Researcher: The target is a dinitrogenase iron-molybdenum cofactor biosynthesis domain-containing protein from Bacillota.

Target sequence: MMIAAATEENGMSAVIPDTMERAKGVMLFDLETDDPPRFVTENLAKHIVEAQCEALLCGFIYDTQFFETVAGAGVTRYLAAGLTVEEAVTAMNAYQLNMIPDYVGGPGCSDHGHDHEDCGCEKS

Starting minibinder: VKKLTEEELEAYLKAYKERFKKEGYDVSERVLKHMFAFAQRQYPDDEEAGLRQLEAFIENYIKYYKRRKAQ

Predicted structure:
């Protein structure tokens, strides 16, 4: 099972930033094997989809095209901002993460254009 | 949503997988389990609100899948 994690740096102890767009790259790793993780810094959505990731551990997503690309490929987005990759995987395996339903300002967010909180639904 | 026994959970997973399959999407059990866990945390004593939350997740998930026009 391939997992993607948006991080500020290469490493499984790296922190997941508050927004997808602040990530320096994406860690790509398989929970079912001991294969070494990979870190990619460009063409992130393409790599996530081509690796056949089932999950993306990240912060809120402002880039609508990025969101649509990963969501349309069946990649589930989990809100993991502030956690390390290792912490986020533990929380995901324990079913403790909230799913990200839409990009910031998208129709799957119920709070249209309210304020600038990091709820993920403020800016349309 | 109340906490489910293993058998009750399996029955719900089967029903919701069929729901997604009618829309052309073979959703994973991991995704469905996360939806249930969230509904249980947010609405432990309000079954109707929990089910409404599950419906909202399902509708949004299917929306983006259909945009890709996958079979």
């Amino acid at each position: 099972m391939m997992i993607a994690a948006a991080t500020e740096e290469n490493g499984m102890s790296a922190v997941i930033p508050d927004t997808m767009e602040r990530a320096k790259g994406v860690m790509l790793f398989d929970l079912e094997t001991d294969d070494p993780p990979r870190f990619v810094t460009e063409n992130l959505a393409k790599h996530i989809v081509e690796a056949q990731c089932e999950a993306l551990l990240c912060g809120f997503i402002y880039d609508t095209q990025f969101f649509e690309t990963v969501a349309g490929a069946g990649v589930t987005r989990y809100l993991a901002a502030g956690l390390t990759v290792e912490e986020a995987v533990t929380a995901m395996n324990a079913y403790q993460l909230n799913m990200i339903p839409d990009y910031v300002g998208g129709p799957g967010c119920s709070d249209h254009g309210h304020d600038h909180e990091d709820c993920g639904c403020e800016k349309s | 949503v109340k906490k489910l026994t293993e058998e009750e959970l399996e029955a719900y997973l089967k029903a919701y997988k069929e729901r997604f399959k009618k829309e052309g999407y073979d959703v994973s059990e991991r995704v469905l389990k996360h939806m249930f866990a969230f509904a249980q945390r947010q609405y432990p004593d309000d079954e109707e609100a929990g089910l409404r939350q599950l419906e909202a997740f399902i509708e949004n998930y299917i929306k983006y899948y259909k945009r890709r026009k996958a079979q």

All structures and binding changes here are computed predictions, not laboratory measurements.

The first trial is K33R+N60S. Binder K33 rests against target Y95, and binder N60 hydrogen-bonds to the backbone of target P101. What happens?

Modeller: The predicted effect is neutral, so the starting design remains the incumbent. R33 only grazes Y95, while S60 keeps the backbone bond and touches target D102. Serine seems able to do the asparagine's job.

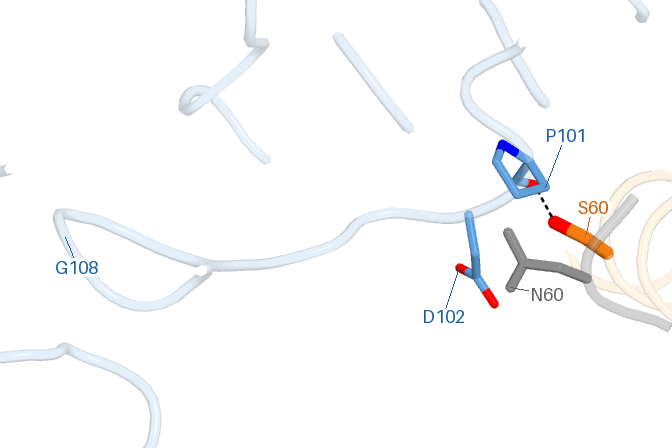
N60S beside target P101 and D102, with the old side chain gray, the new one orange and target residues blue. In every panel, a dashed line is a polar contact in that particular model; the text counts only contacts that most of the models share.

Researcher: What about F38L+Y64I? Binder F38 touches target N98. Binder Y64 lies against target F67, E68, A71 and D102, hydrogen-bonding to the last.

Modeller: The predicted effect is strongly negative, with no reliable placement of the binder. Isoleucine plausibly cannot cover the tyrosine's broad patch, but either mutation could be responsible.

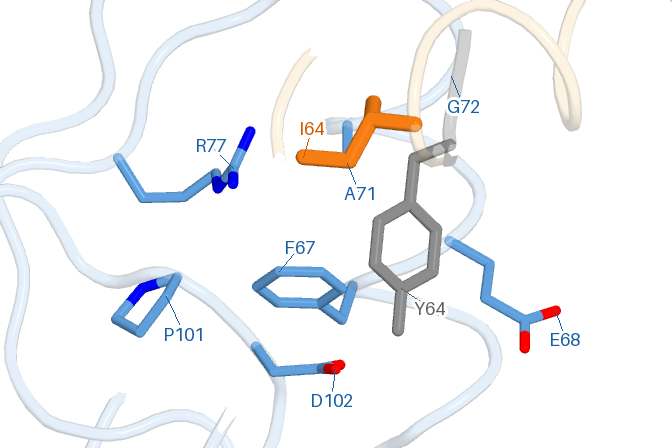
Y64I laid onto the earlier design's pose, near target F67, E68, A71 and D102.

Researcher: In V31H+N60K, binder V31 starts against target T76 and M99, and N60 has its bond to target P101.

Modeller: This pair has a large negative predicted effect, and the complex becomes uncertain. Both replacements are bigger, so crowding is possible at either site.

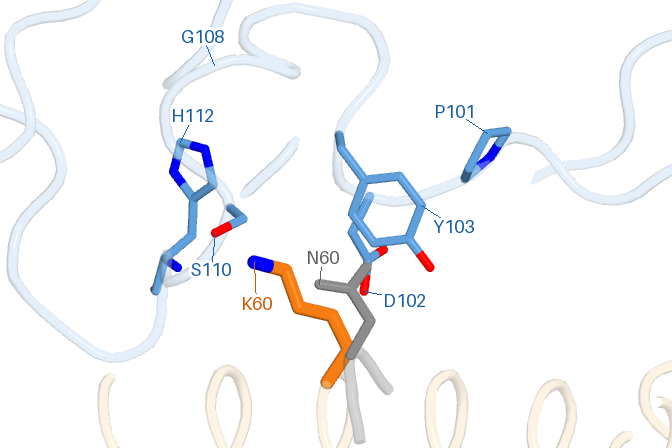
N60K with target P101, D102 and Y103.

Researcher: Y61F removes a hydroxyl in the binder's third helix. Y61 hydrogen-bonds to target T76 and the G74 backbone, and contacts T76 and M99.

Modeller: The predicted effect is positive, making this the incumbent. F61 still meets T76 and M99. Elsewhere, binder R30 gains contact with target M92 and binder Y65 with target G74, while binder H34 loses a hydrogen bond to target Y78. The ring's packing appears more useful here than the hydroxyl's bonds.

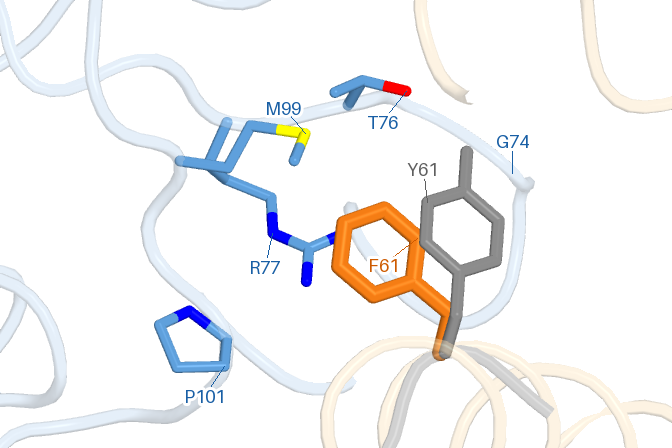
Y61F among target G74, T76 and M99.

Researcher: F38Y+R41K changes the second helix. Binder F38 touches target N98, and binder R41 hydrogen-bonds to target N98 and the Y95 backbone.

Modeller: Together their predicted effect is strongly negative, leaving no dependable binding mode. Lysine may be unable to reproduce arginine's spread of hydrogen bonds, though this trial cannot separate the mutations.

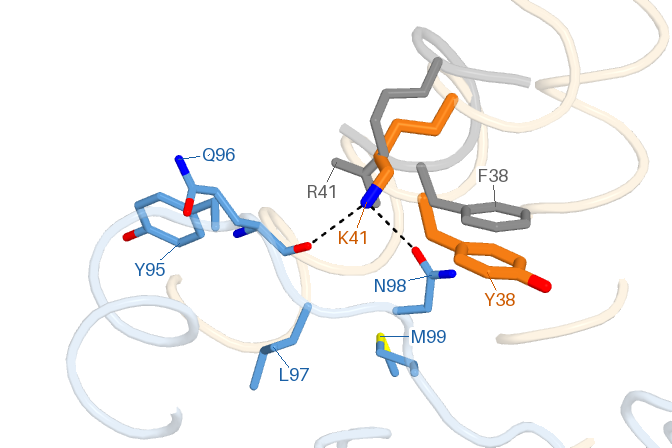
F38Y+R41K beside target Y95, Q96 and N98.

Researcher: And H34M? Binder H34 sits among target Y78, M92, Y95 and M99, with a hydrogen bond to the M92 backbone.

Modeller: Essentially no change is predicted, and the incumbent stays. M34 keeps those neighbours without the bond, suggesting that a flexible side chain can fill the site about as well.

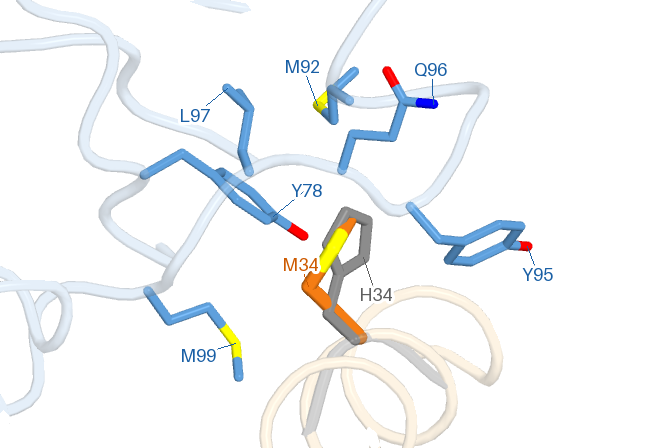
H34M among target Y78, M92, Y95 and M99.

Researcher: F61R puts a charge where the binder's ring meets target T76 and M99. How does it fare?

Modeller: Its predicted effect is negative, so F61 stays. R61 hydrogen-bonds to T76 but gives up the ring's packing and comes close to target R77. Repulsion between those positive charges probably contributes.

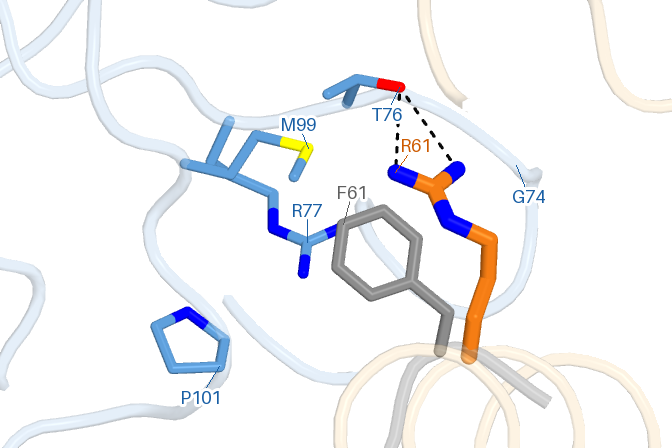
F61R with target T76, R77 and M99.

Researcher: Consider Y25D+Q42N+R67N. Binder Y25, in a loop, touches target G74. Binder Q42 has no consistent partner on the target, and binder R67 forms a salt bridge with target E68.

Modeller: The predicted effect is heavily negative, and no trustworthy pose emerges. Losing the loop's ring or the salt bridge could explain it, but the blame cannot be assigned.

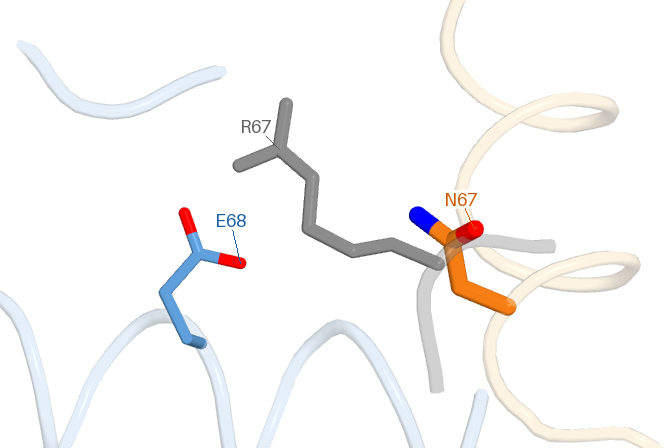
R67N beside target E68.

Researcher: What does Y64F do alone? In the incumbent, Y64 contacts target F67, E68, A71, D102 and Y103, and hydrogen-bonds to D102.

Modeller: It has a strongly negative predicted effect, and the binder's position becomes uncertain. Only the hydroxyl is removed, which suggests that its bond to D102 is an important anchor.

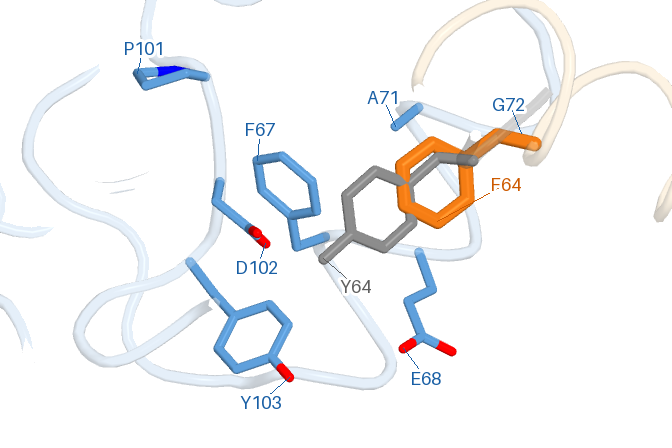
Y64F among target F67, A71, D102 and Y103.

Researcher: Now take F38Y by itself, on the binder ring that touches target N98.

Modeller: The prediction is about level, so F38 is retained. Y38 keeps N98 and also reaches target D118. Since tyrosine is tolerated, the earlier F38Y+R41K loss probably stems from R41K, alone or in combination.

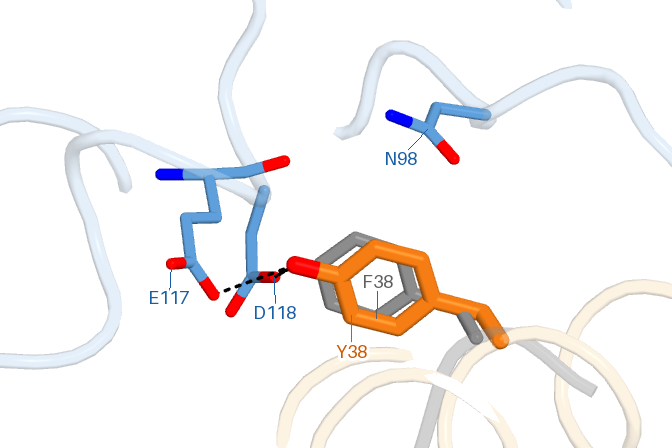
F38Y near target N98 and D118.

Researcher: Y25V+Y64K replaces the binder's loop tyrosine on target G74 and its helical tyrosine bonded to target D102.

Modeller: The predicted effect is sharply negative, without a credible docked arrangement. Lysine might in principle pair with D102, but it lacks the ring. That fits the sensitivity of position 64, although Y25V may contribute.

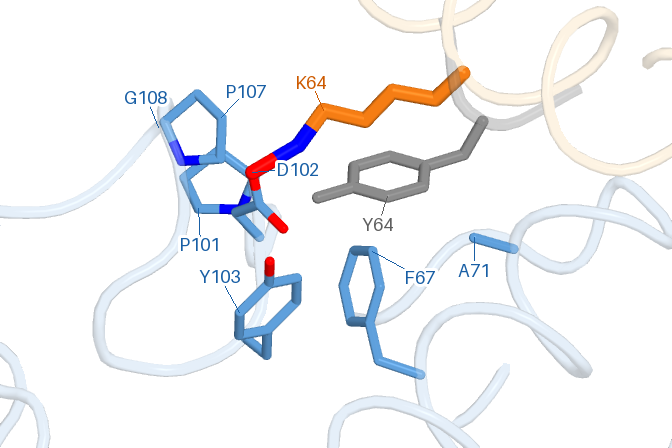
Y64K with target F67, A71, D102 and Y103.

Researcher: How about R30Q+A37V? Binder R30 contacts target M1, M92 and Y95 and hydrogen-bonds to N93. Binder A37 just brushes target Y95.

Modeller: A large negative effect is predicted, and the new contacts cannot be trusted. Glutamine may cover too little of that surface, or valine, which is less suited to helices, may disturb the second helix.

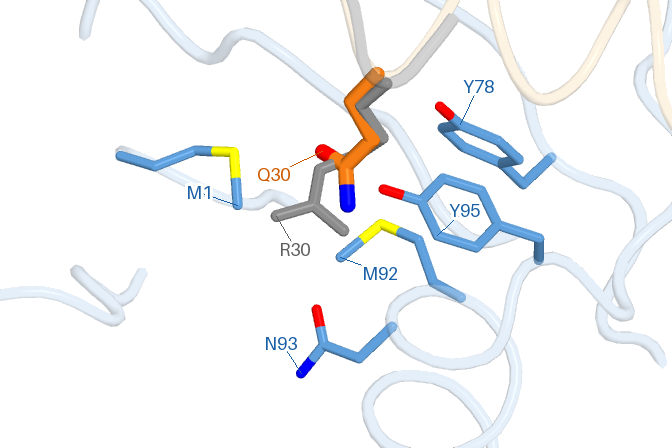
R30Q laid onto the earlier design's pose, near target M1, M92, N93 and Y95.

Researcher: H34L changes the binder histidine lying among target Y78, M92, Y95 and M99 and bonded to the M92 backbone.

Modeller: Here the predicted effect is strongly negative, with no settled pose. Methionine is tolerated without that bond, so shape is the likelier problem: branched leucine may not fit where a flexible chain or flat ring does.

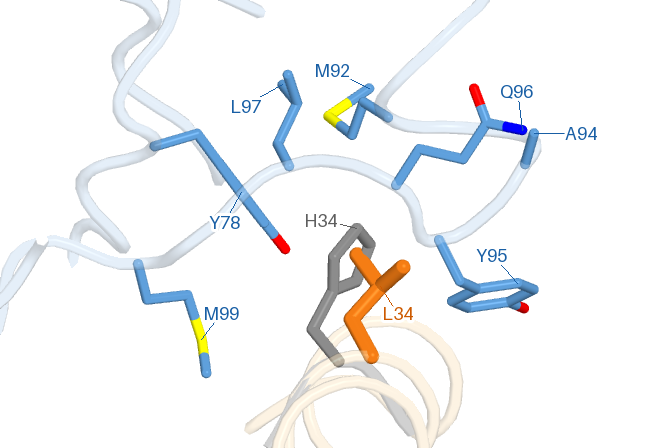
H34L laid onto the earlier design's pose, among target Y78, M92, Y95 and M99.

Researcher: In R30F+R67K, binder R30 again starts on target M1, M92 and Y95, bonded to N93, while binder R67 pairs with target E68.

Modeller: The predicted effect is positive, and both mutations join Y61F in the incumbent. F30 lies against M1, M92, N93 and Y95, and K67 keeps the salt bridge while packing against E68. Binder F61 loses target M99, and binder Y65 loses target G74. A ring plausibly suits the largely hydrophobic patch at position 30, but neither mutation is tested alone.

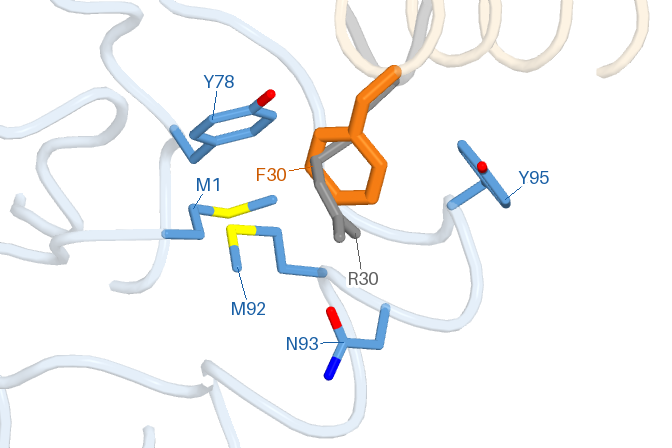
R30F with target M1, M92, N93 and Y95.

Researcher: R68A shortens a side chain in the binder's third helix that touches target G72. What follows?

Modeller: A positive predicted effect, so A68 is carried forward. It still touches G72. A small helix-favouring residue may be all this spot needs, though the contacts do not explain the gain.

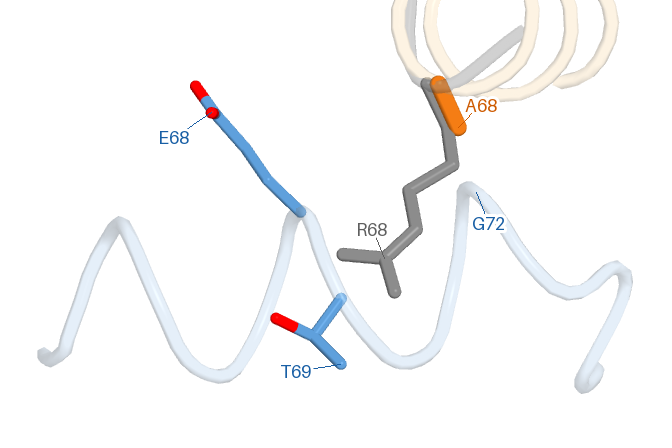
R68A near target E68, T69 and G72.

Researcher: And F38E+N60S? Binder F38 rests on target N98, and binder N60 now hydrogen-bonds to target D102 as well as the P101 backbone.

Modeller: The pair's predicted effect is positive, and it enters the incumbent. E38 keeps N98 and hydrogen-bonds to the target's M99 backbone, while S60 retains the P101 bond only. Binder H34 and R41 gain bonds to the backbone of target L97, binder V31 gains contact with target M99, and binder F30 loses target M1. The added backbone bonds may explain the gain. N60S was earlier part of a neutral pair, which points toward F38E without isolating it.

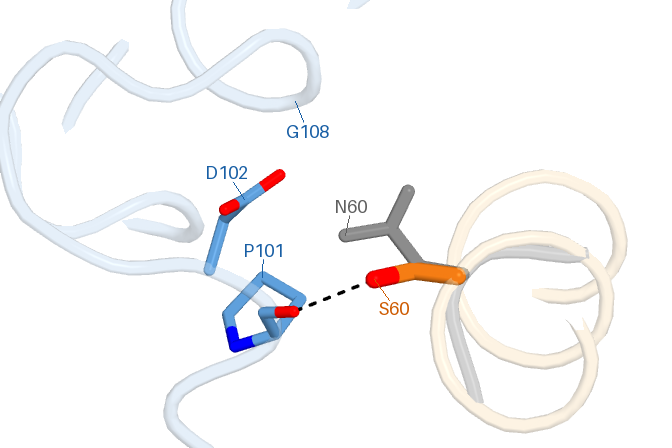
N60S beside target P101, D102 and G108.

Researcher: Take Y25W+K33F+Y65L. Binder Y25 touches target G74, binder K33 touches target Y95, and binder Y65 only skims target A71, G72 and G74.

Modeller: The predicted effect is strongly negative, so the incumbent stands. W25 keeps G74 and bonds to its backbone, F33 keeps Y95, and L65 meets G72. Binder F61 gains target R77 and M99, while binder V31 loses M99. These reasonable-looking contacts do not account for the drop.

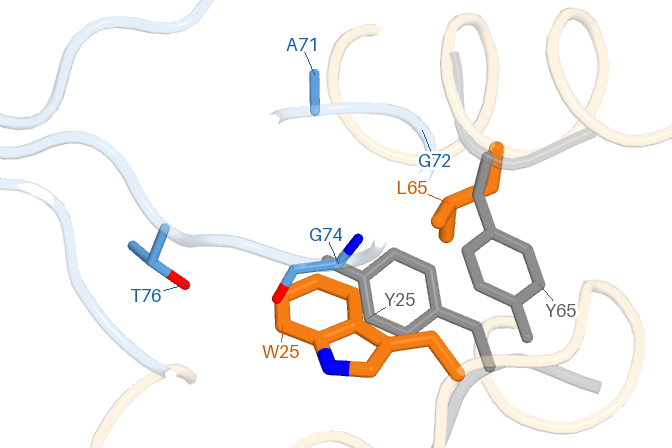
Y25W+Y65L near target A71, G72 and G74.

Researcher: What about V31T+H34N+Q53M? Binder V31 contacts target T76 and M99. Binder H34 contacts target Y78, Y95 and M99 and bonds to the L97 backbone. Binder Q53 makes no lasting target contact.

Modeller: The predicted effect is positive, and all three are kept. T31 stays against T76 and hydrogen-bonds to it and to target E54. N34 touches Y78 and Y95 and hydrogen-bonds to Y78, while M53 has no steady partner. Binder S28 also bonds to E54, and binder F30 regains target M1. Small polar side chains seem to trade M99 packing for a hydrogen-bond network, though the credit belongs to the set.

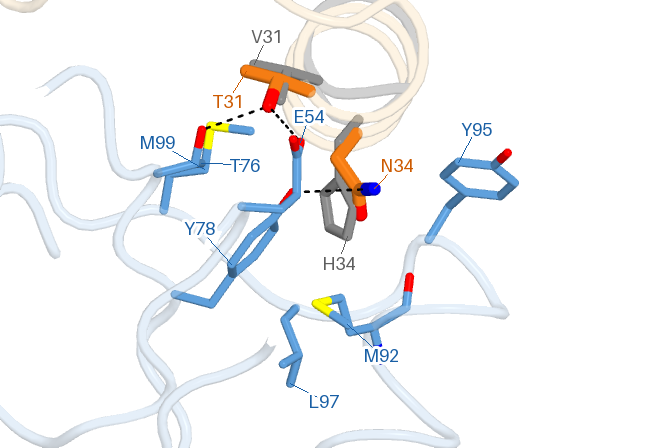
V31T+H34N with target E54, T76, Y78 and Y95.

Researcher: Which design is best overall?

Modeller: This incumbent, whose predicted binding is far better than the start's. It carries R30F+V31T+H34N+F38E+Q53M+N60S+Y61F+R67K+R68A.

Final sequence: VKKLTEEELEAYLKAYKERFKKEGYDVSEFTLKNMFAEAQRQYPDDEEAGLRMLEAFIESFIKYYKKAKAQ

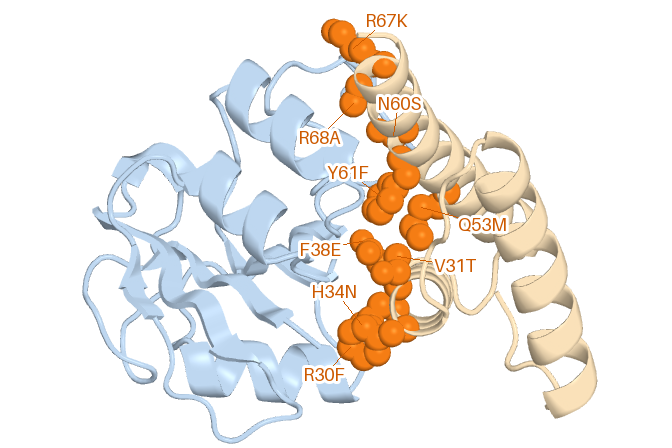
The whole final complex, with the target pale blue, the binder pale orange and side chains that differ from the start as orange spheres.

Researcher: What does this target want from a binder?

Modeller: The predictions favour an interface carried by the binder's second and third helices. On the third, the clearest preference is tyrosine at 64, with its hydroxyl on target D102. Single mutations also support phenylalanine at 61 against target T76 and alanine at 68 against target G72. In the final model, binder K63 and K67 supply positive charges for target D102 and E68, and a small polar residue at 60 bonds to the target's P101 backbone.

On the second helix, the evidence comes mostly from combined mutations. It favours an aromatic ring at 30 against target M92 and Y95, and small hydrogen-bonding residues at 31 and 34 facing target E54, T76 and Y78. Glutamate at 38 bonds to the target's M99 backbone despite the like charge of nearby D118, and arginine at 41 bonds along the target loop from Y95 to N98.

The predictions argue against replacing binder Y64, putting leucine at 34, or placing a positive charge at 61 near target R77. More tentatively, they favour keeping binder Y25 and R41, since every variant that changes either fares much worse, though always alongside other mutations.